The target was a metal-binding protein from Actinomycetota, or possibly one domain of it.

Target sequence: MKPMSTSLHDHRLNVADLVDRPGASRRLDLSLSVPDGFEFPLTEVTAPLRLAAVIESVVDGLLVRGSLQARLSLCCARCLRPLARDIDVDVVELFVDPARATAEALTDLEPGYQVADDHIDVEALLRDALAQSAPYQPLCGEACQGLCGQCGADLNVAACGCGDKQLDPRWATLAQLRDRLPADE

Starting minibinder: SSEEEIRALKKIIEILYEILEILEEILDDDDEAVIRVKKLIYAFRFMLRQVQIEEYLERIRRQ

The predicted pose of the binder on its target:
Amino acid sequence: MKPMSTSLHDHRLNVADLVDRPGASRRLDLSLSVPDGFEFPLTEVTAPLRLAAVIESVVDGLLVRGSLQARLSLCCARCLRPLARDIDVDVVELFVDPARATAEALTDLEPGYQVADDHIDVEALLRDALAQSAPYQPLCGEACQGLCGQCGADLNVAACGCGDKQLDPRWATLAQLRDRLPADE
Amino acid sequence: SSEEEIRALKKIIEILYEILEILEEILDDDDEAVIRVKKLIYAFRFMLRQVQIEEYLERIRRQ
């Protein structure tokens, strides 16, 4: 076990050894904290994240190519059962160096993807990769029948006796309005 | 072509931001519909970036 863990306090990397050195490269194997601003319901990321990549000095800046590994703690969107997923996401990103870049490269510059003060900040790379990888609707299985919205019974185990008029809680106000109107059955 | 793809992706993202703005006026930030649109925006932004990076890599390979 190596005695030093490269845990970046603010996700900034010193890249002075690569700036102004065309063709230079450096291998990264980093243990990182969860980036700020990643918030999805039913989804949490467990630190540490692992970034295994190569930084390569190119004409317009620094090219990062590699993979991001993370573990997601999820809840099934239908039955709320806890789930865990390991993800491995390929990443390829250009960090533009404004001092060297062509006008074309500067035109497409994204916030958080630039070289500044001999550093790059991988916060945006982490956030974007995690956001792309988070499942749209996590399910414990495609056949999950979820919970009864009225009594909370796990419909994967047993049917409940509640009626079929259960509404999504977000629309409960509409059910109250319907009860005030003369309605066909 | 990459140019057509980039243009289409940018337009899709623009539309999704307009939809998100409308949804956030009537729904809470944790509403499922808001989250779904945000996820789509992230997915399309990621696709756009990948196409742009692929185009960049092809360009510098010719040099």

Every structure and binding outcome described here was predicted by computation, and none was measured.

The first step changed the binder's Tyr56 to Met, on its second helix. The tyrosine had rested against the target's Val58, Asp60 and Leu94 and formed a hydrogen bond with Asp60. The predicted effect was to reduce binding, so the starting design remained the parent sequence, the best so far on which each step was built. The variant could not be placed reliably on the target, but a flexible methionine was probably a poor substitute for a broad aromatic ring.

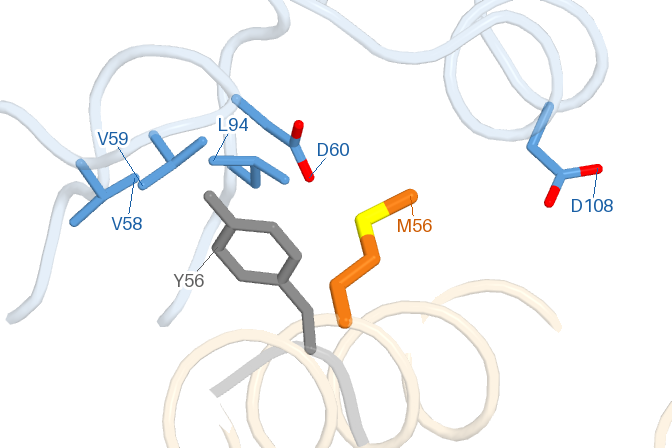
Tyr56 to Met, with the old side chain in gray, the new one in orange, and the target's Val58, Asp60, Leu94 and neighbors in blue. Dashes in these pictures mark polar contacts in a single prediction; the text follows the consensus of the predictions, so the two can differ.

The next step combined Tyr56 to Asp with Leu57 to Met, replacing both the same tyrosine and a leucine that touched the target's Leu63. The complex was predicted to bind far less tightly than with the parent sequence, and both mutations were dropped. No trustworthy binding geometry emerged. Aspartate would remove the ring and bring a negative charge near the target's Asp60, a plausible penalty, although its share could not be separated from that of the methionine.

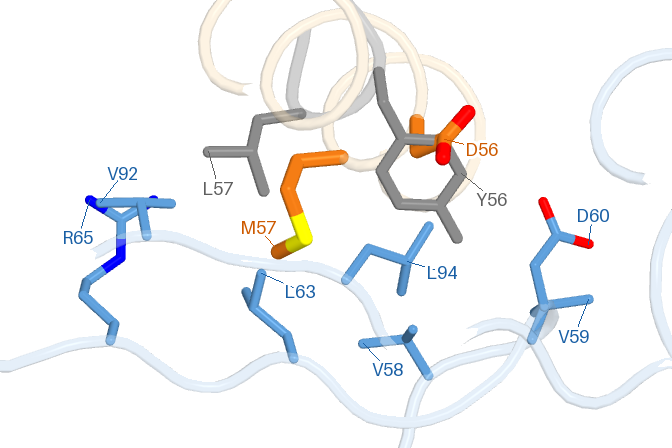
Tyr56 to Asp and Leu57 to Met, with the target's Val58, Asp60, Leu63 and Leu94.

Arg45 to Lys altered a second-helix residue that formed a salt bridge with the target's Glu110. In the model, this left the binder about as sticky as before, and arginine stayed. The lysine made no lasting contact with the target, suggesting that this salt bridge contributed little.

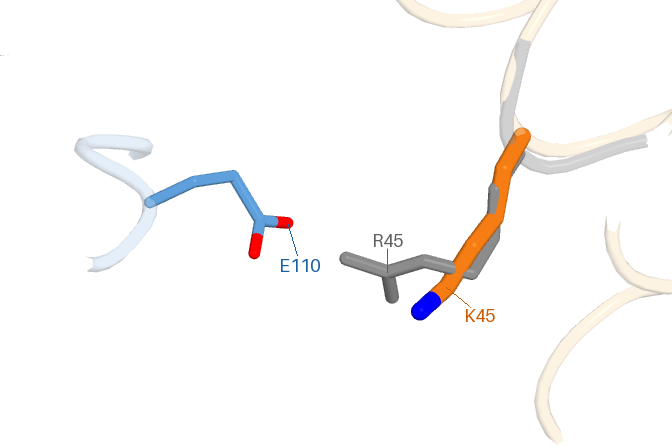
Arg45 to Lys, with the target's Glu110.

Lys39 to His came earlier along the same helix. The lysine had lain against the target's Phe40, Ala134 and Tyr136 and hydrogen-bonded to the backbone of Ala131 and Ala134. Predicted binding was essentially unaffected, and the mutation was not kept. Histidine settled against the target's Phe38 and Phe40 without those hydrogen bonds, while the binder's Tyr56 lost touch with the target's Val58. The new aromatic packing may have offset the losses.

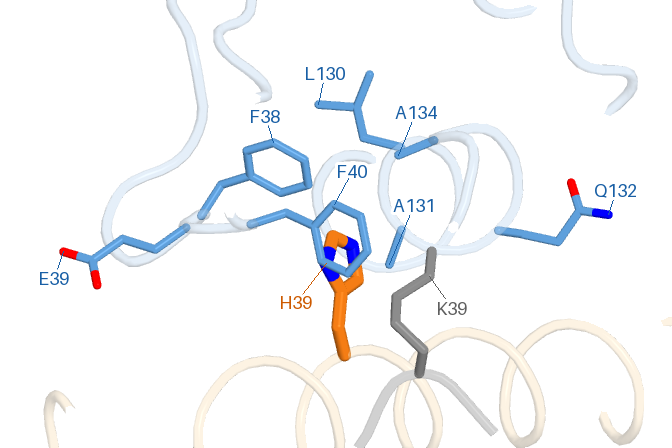
Lys39 to His, with the target's Phe38, Phe40, Ala131 and Ala134.

Gln52 to Lys replaced a second-helix residue that only grazed Asp108, in a loop of the target. With this mutation, the binder was expected to grip more tightly than the parent sequence. Lys52 formed a salt bridge with that aspartate, and the binder's Arg49 gained a salt bridge to the target's Glu110 and a hydrogen bond to its Tyr113. A positive charge appeared to suit this acidic loop, and Lys52 was carried forward.

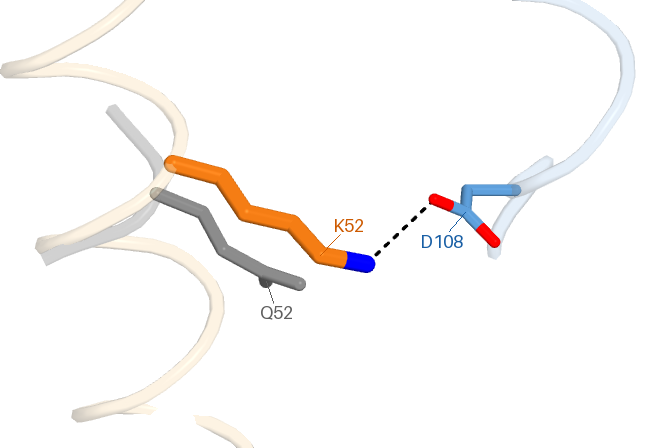
Gln52 to Lys, with the target's Asp108.

Leu40 to Met changed a second-helix position that had no consistent contact with the target. The variant's computed affinity was on par with that of the parent sequence, which was retained. Methionine only brushed the target's Tyr136, probably too lightly to matter.

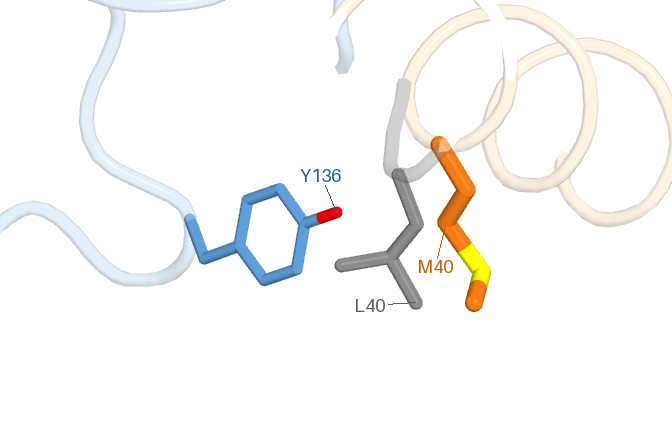
Leu40 to Met, with the target's Tyr136.

Ile35 to Lys lay near the start of the second helix, where isoleucine touched the target's Phe40 and Pro41. The mutation improved predicted binding and entered the parent sequence. Lysine lay along the target's Glu39 and Pro41. The binder's Lys39 gained a backbone hydrogen bond to the target's Ala131 and lost one to Pro135, the binder's Phe46 reached the target's Ala129, and the binder's Tyr56 gave up some contacts. A long, positive side chain may have suited a site with both a proline and an acid, although no salt bridge appeared.

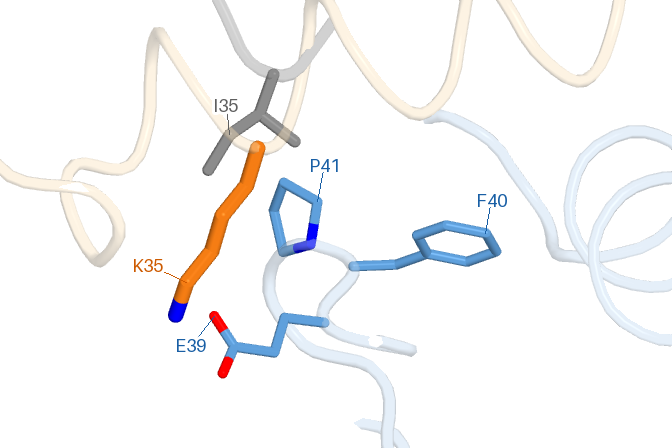
Ile35 to Lys, with the target's Glu39, Phe40 and Pro41.

Asp30 to Ser fell in the loop before the binder's second helix, where aspartate had no stable partner on the target. The complex was predicted to hold about as tightly as before, so aspartate remained. Serine found no partner either, which probably explained the indifference, though the binder's Ile53 slipped away from the target's Glu93.

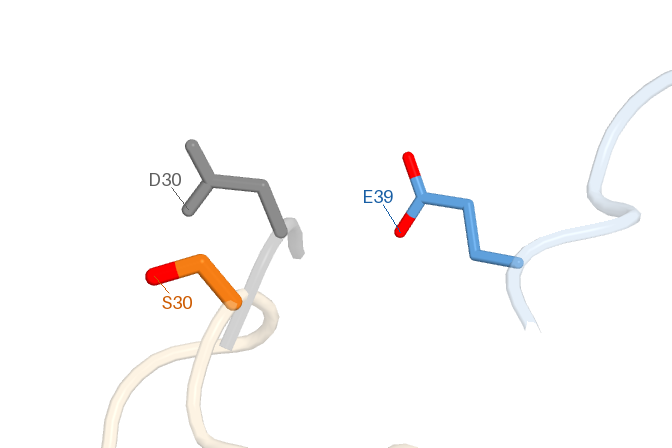
Asp30 to Ser, with the target's Glu39.

Lys35 to Arg revisited the binder residue lying against the target's Glu39 and Pro41. It rendered the modeled binder neither more nor less sticky, and lysine was kept. Arginine touched the same residues, while the binder's Ile53 exchanged contact with the target's Glu93 for Leu94. Either long, basic side chain seemed to serve.

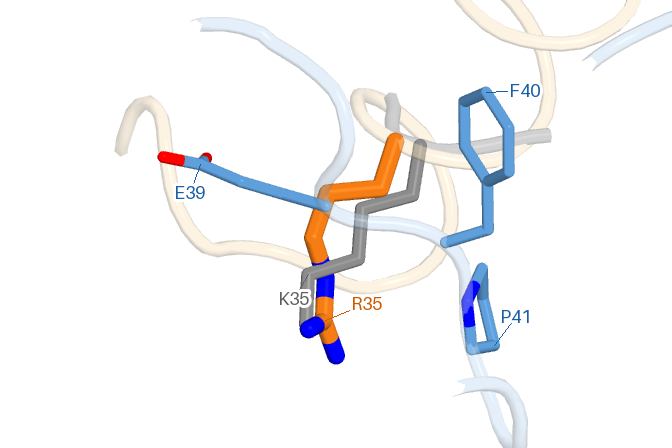
Lys35 to Arg, with the target's Glu39, Phe40 and Pro41.

Lys39 to Gln replaced a binder lysine that by then touched the target's Phe40 and Ala134 and hydrogen-bonded to the backbone of Ala131 and Ala134. Predicted binding improved, and Gln39 was adopted. Glutamine nestled among the target's Phe40, Ala131 and Tyr136 and kept the bond to Ala134. The binder's Arg36 gained packing and a backbone hydrogen bond with the target's Tyr136, and the binder's Ile53 reached the target's Leu94. A neutral amide could plausibly bond to the backbone without the cost of holding a charge in such nonpolar surroundings.

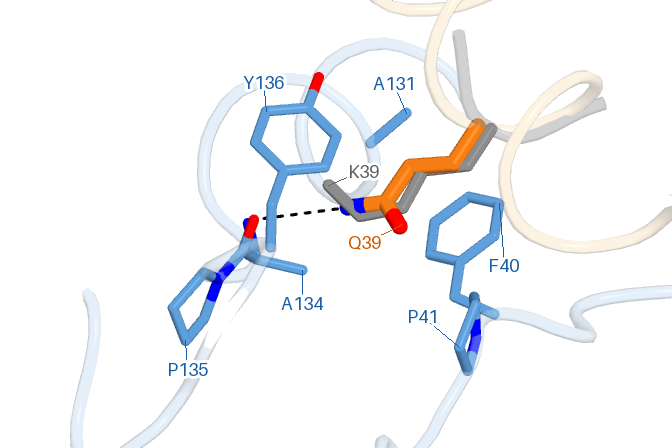
Lys39 to Gln, with the target's Phe40, Ala131, Ala134 and Tyr136.

Tyr56 to Trp enlarged the binder ring that sat against the target's Val58, Asp60 and Leu94 and hydrogen-bonded to the side chain and backbone of Asp60. With tryptophan in place, the binder was expected to grip about as tightly as the parent sequence, which stood. The indole touched the target's Val58, Leu63 and Leu94 and still bonded to Asp60. The binder's Arg45 switched its salt bridge from the target's Glu110 to Asp128, and the binder's Lys52 picked up the freed glutamate. The site apparently had room for a larger aromatic group but gained little from it.

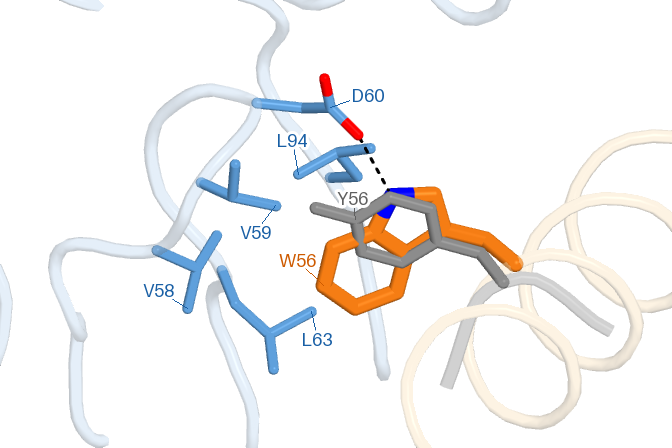
Tyr56 to Trp, with the target's Val58, Asp60, Leu63 and Leu94.

Glu32 to Gly and Lys35 to Arg were made together at the start of the second helix. Both old residues touched the target's Pro41, and the lysine also met its Glu39. Computed affinity stayed level with the parent sequence, and neither mutation was retained. Glycine scarcely reached the proline, while arginine preserved the lysine's contacts, so the glutamate's packing seemed dispensable.

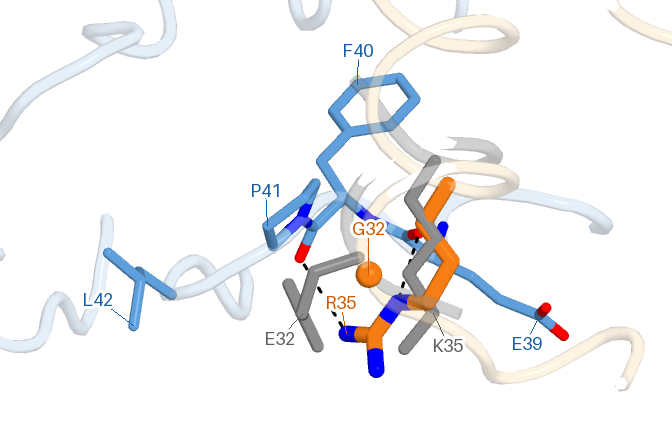
Glu32 to Gly and Lys35 to Arg, with the target's Glu39, Phe40, Pro41 and Leu42.

Tyr42 to Phe removed the hydroxyl from a second-helix ring lying against the target's Phe40, Arg127 and Ala131. Its effect was to reduce predicted binding, and tyrosine stayed. Phenylalanine kept the same neighbors, so the local contacts did not explain the decline. Farther away, the binder's Tyr56 lost its hydrogen bond to the backbone of the target's Asp60.

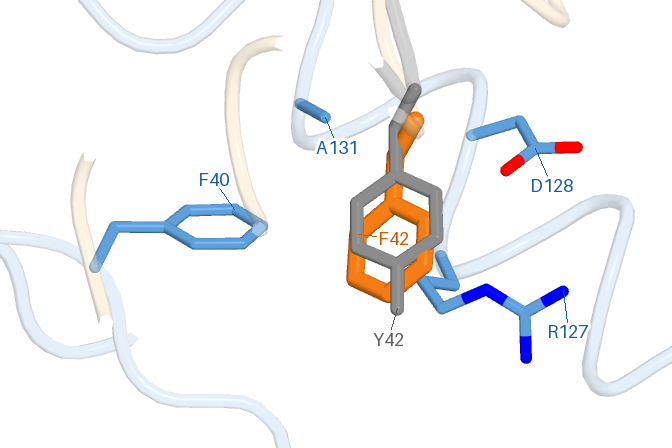
Tyr42 to Phe, with the target's Phe40, Arg127, Asp128 and Ala131.

Leu57 to Gln and Arg59 to Leu altered the far end of the second helix, where leucine met the target's Leu63 and arginine only skimmed its Glu104. The variant was predicted to bind about as tightly as the parent sequence and was set aside. Glutamine made glancing contact with the target's Leu63, Arg65 and Val92, and the new leucine found no regular partner. Both positions appeared peripheral.

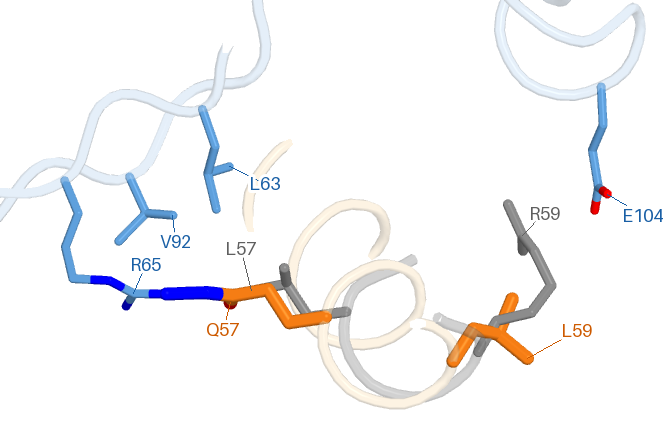
Leu57 to Gln and Arg59 to Leu, with the target's Leu63, Arg65, Val92 and Glu104.

Leu40 to Met was then paired with Phe44 to Lys, one helical turn away. The leucine now rested on the target's Tyr136, while the phenylalanine had no persistent target contact. The pair made the modeled binder stickier, and both were carried forward. Methionine kept the tyrosine contact and lysine stayed off the target. The binder's Ala43 and Met47 gained contact with the target's Ala131 and Gln132, respectively, although the binder's Arg49 and Tyr56 lost some interactions. The helix may have settled differently against the target. Methionine alone had made little difference in an earlier parent sequence, but neither mutation was isolated in this one.

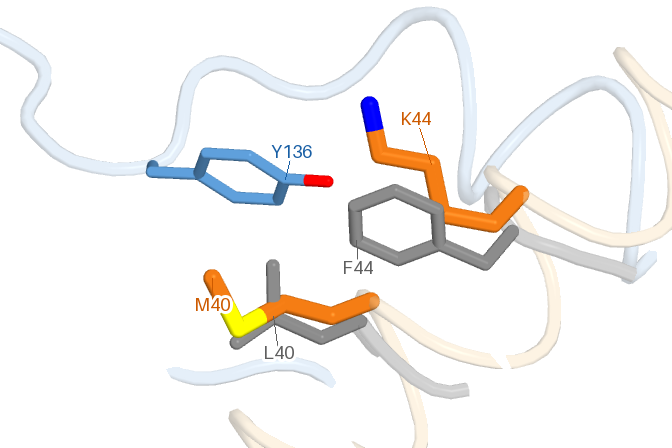
Leu40 to Met and Phe44 to Lys, with the target's Tyr136.

Arg49 to Glu reversed the charge of a second-helix residue that formed salt bridges with the target's Glu93, Glu110 and Asp128 and a hydrogen bond with its Tyr113. Predicted binding suffered heavily, and arginine was retained. The variant's position on the target was too uncertain to assign contacts. Most likely, glutamate both forfeited the salt bridges and was repelled by the surrounding acids.

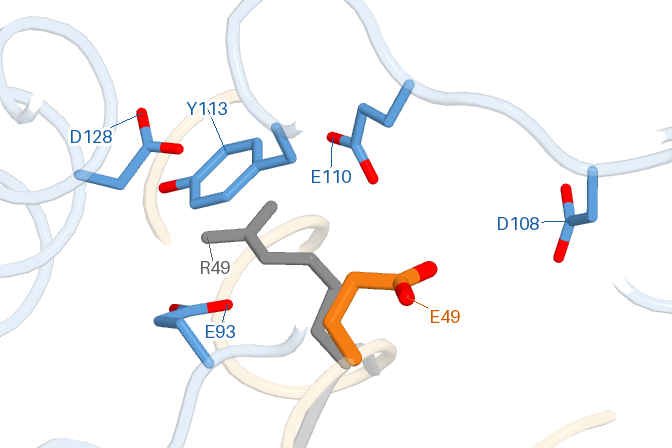
Arg49 to Glu, laid onto the parent sequence's pose, with the target's Glu93, Glu110, Tyr113 and Asp128.

Tyr42 to Phe and Tyr56 to Phe together stripped the hydroxyls from both binder rings. The first had touched the target's Phe40, Arg127 and Asp128, while the second had touched its Asp60 and Leu94 and hydrogen-bonded to Asp60. The variant was expected to grip about as tightly as the parent sequence and was not adopted. Phe42 still met the target's Arg127 and Asp128, Phe56 hardly reached the target's Asp60, and the binder's Gln50 lost hydrogen bonds to the target's Val92 and Glu93. These contacts did not explain why the earlier penalty at position 42 was absent.

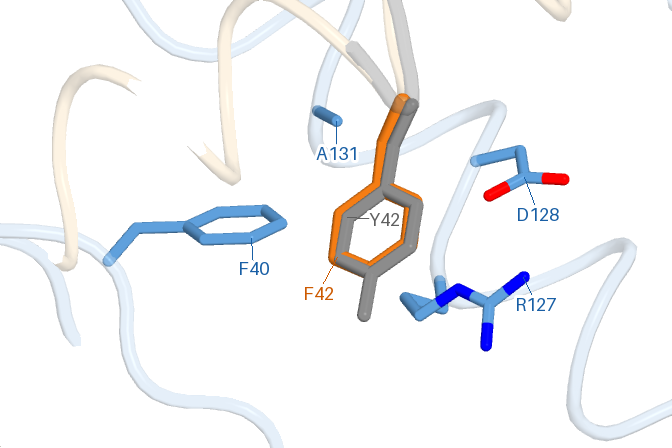
Tyr42 to Phe within the double mutant, with the target's Phe40, Arg127, Asp128 and Ala131.

Tyr56 to Phe was also made alone, removing the hydroxyl from the binder ring beside the target's Asp60 and Leu94. Computed affinity was comparable to that of the parent sequence, so tyrosine remained. Phenylalanine shifted onto the target's Val58 and Val59, and the binder's Gln50 again lost its hydrogen bonds. Together with the methionine, aspartate and tryptophan variants, this suggested that the ring mattered more than its hydrogen bond.

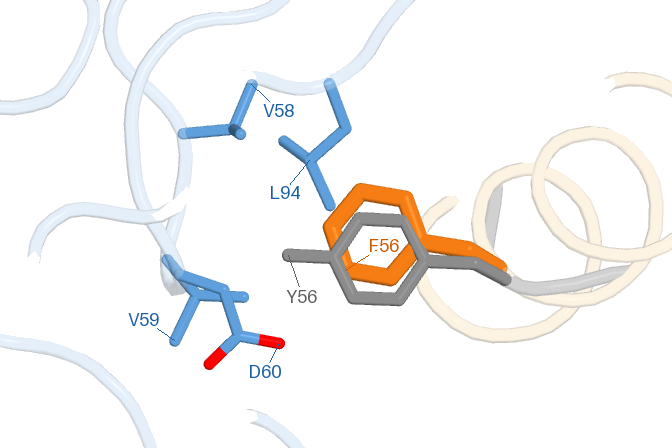
Tyr56 to Phe, with the target's Val58, Val59, Asp60 and Leu94.

The best design carried Ile35 to Lys, Lys39 to Gln, Leu40 to Met, Phe44 to Lys and Gln52 to Lys. It was predicted to bind far better than the starting design, with a confidently modeled interface.

Final sequence: SSEEEIRALKKIIEILYEILEILEEILDDDDEAVKRVKQMIYAKRFMLRQVKIEEYLERIRRQ

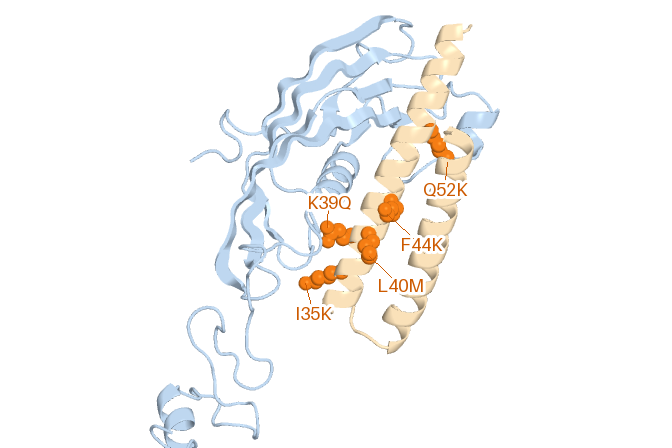
The final complex, with the target in pale blue, the binder in pale orange and the side chains that differ from the start as orange spheres.

Overall, the predictions favored a binder helix that presented positive charge to the target's acidic surface. That meant Arg49 among the target's Glu93, Glu110 and Asp128, Lys52 beside its Asp108, and lysine or arginine at position 35 beside its Glu39 and Pro41. At binder position 39, they preferred glutamine to lysine or histidine, placing a neutral hydrogen-bond donor near the target's Phe40 and Tyr136. The binder's Met40 and Lys44 were favored as a pair.

The predictions also favored an aromatic ring at binder position 56, where tyrosine, tryptophan and phenylalanine all served, and tyrosine was the safer choice at 42. The binder's Phe46 and Ile53 supplied further packing but were never varied, while positions 30, 32, 45, 57 and 59 tolerated the mutations tried. The changes to avoid were a nonaromatic residue at 56 and a negative charge facing the target's acids, most clearly at 49.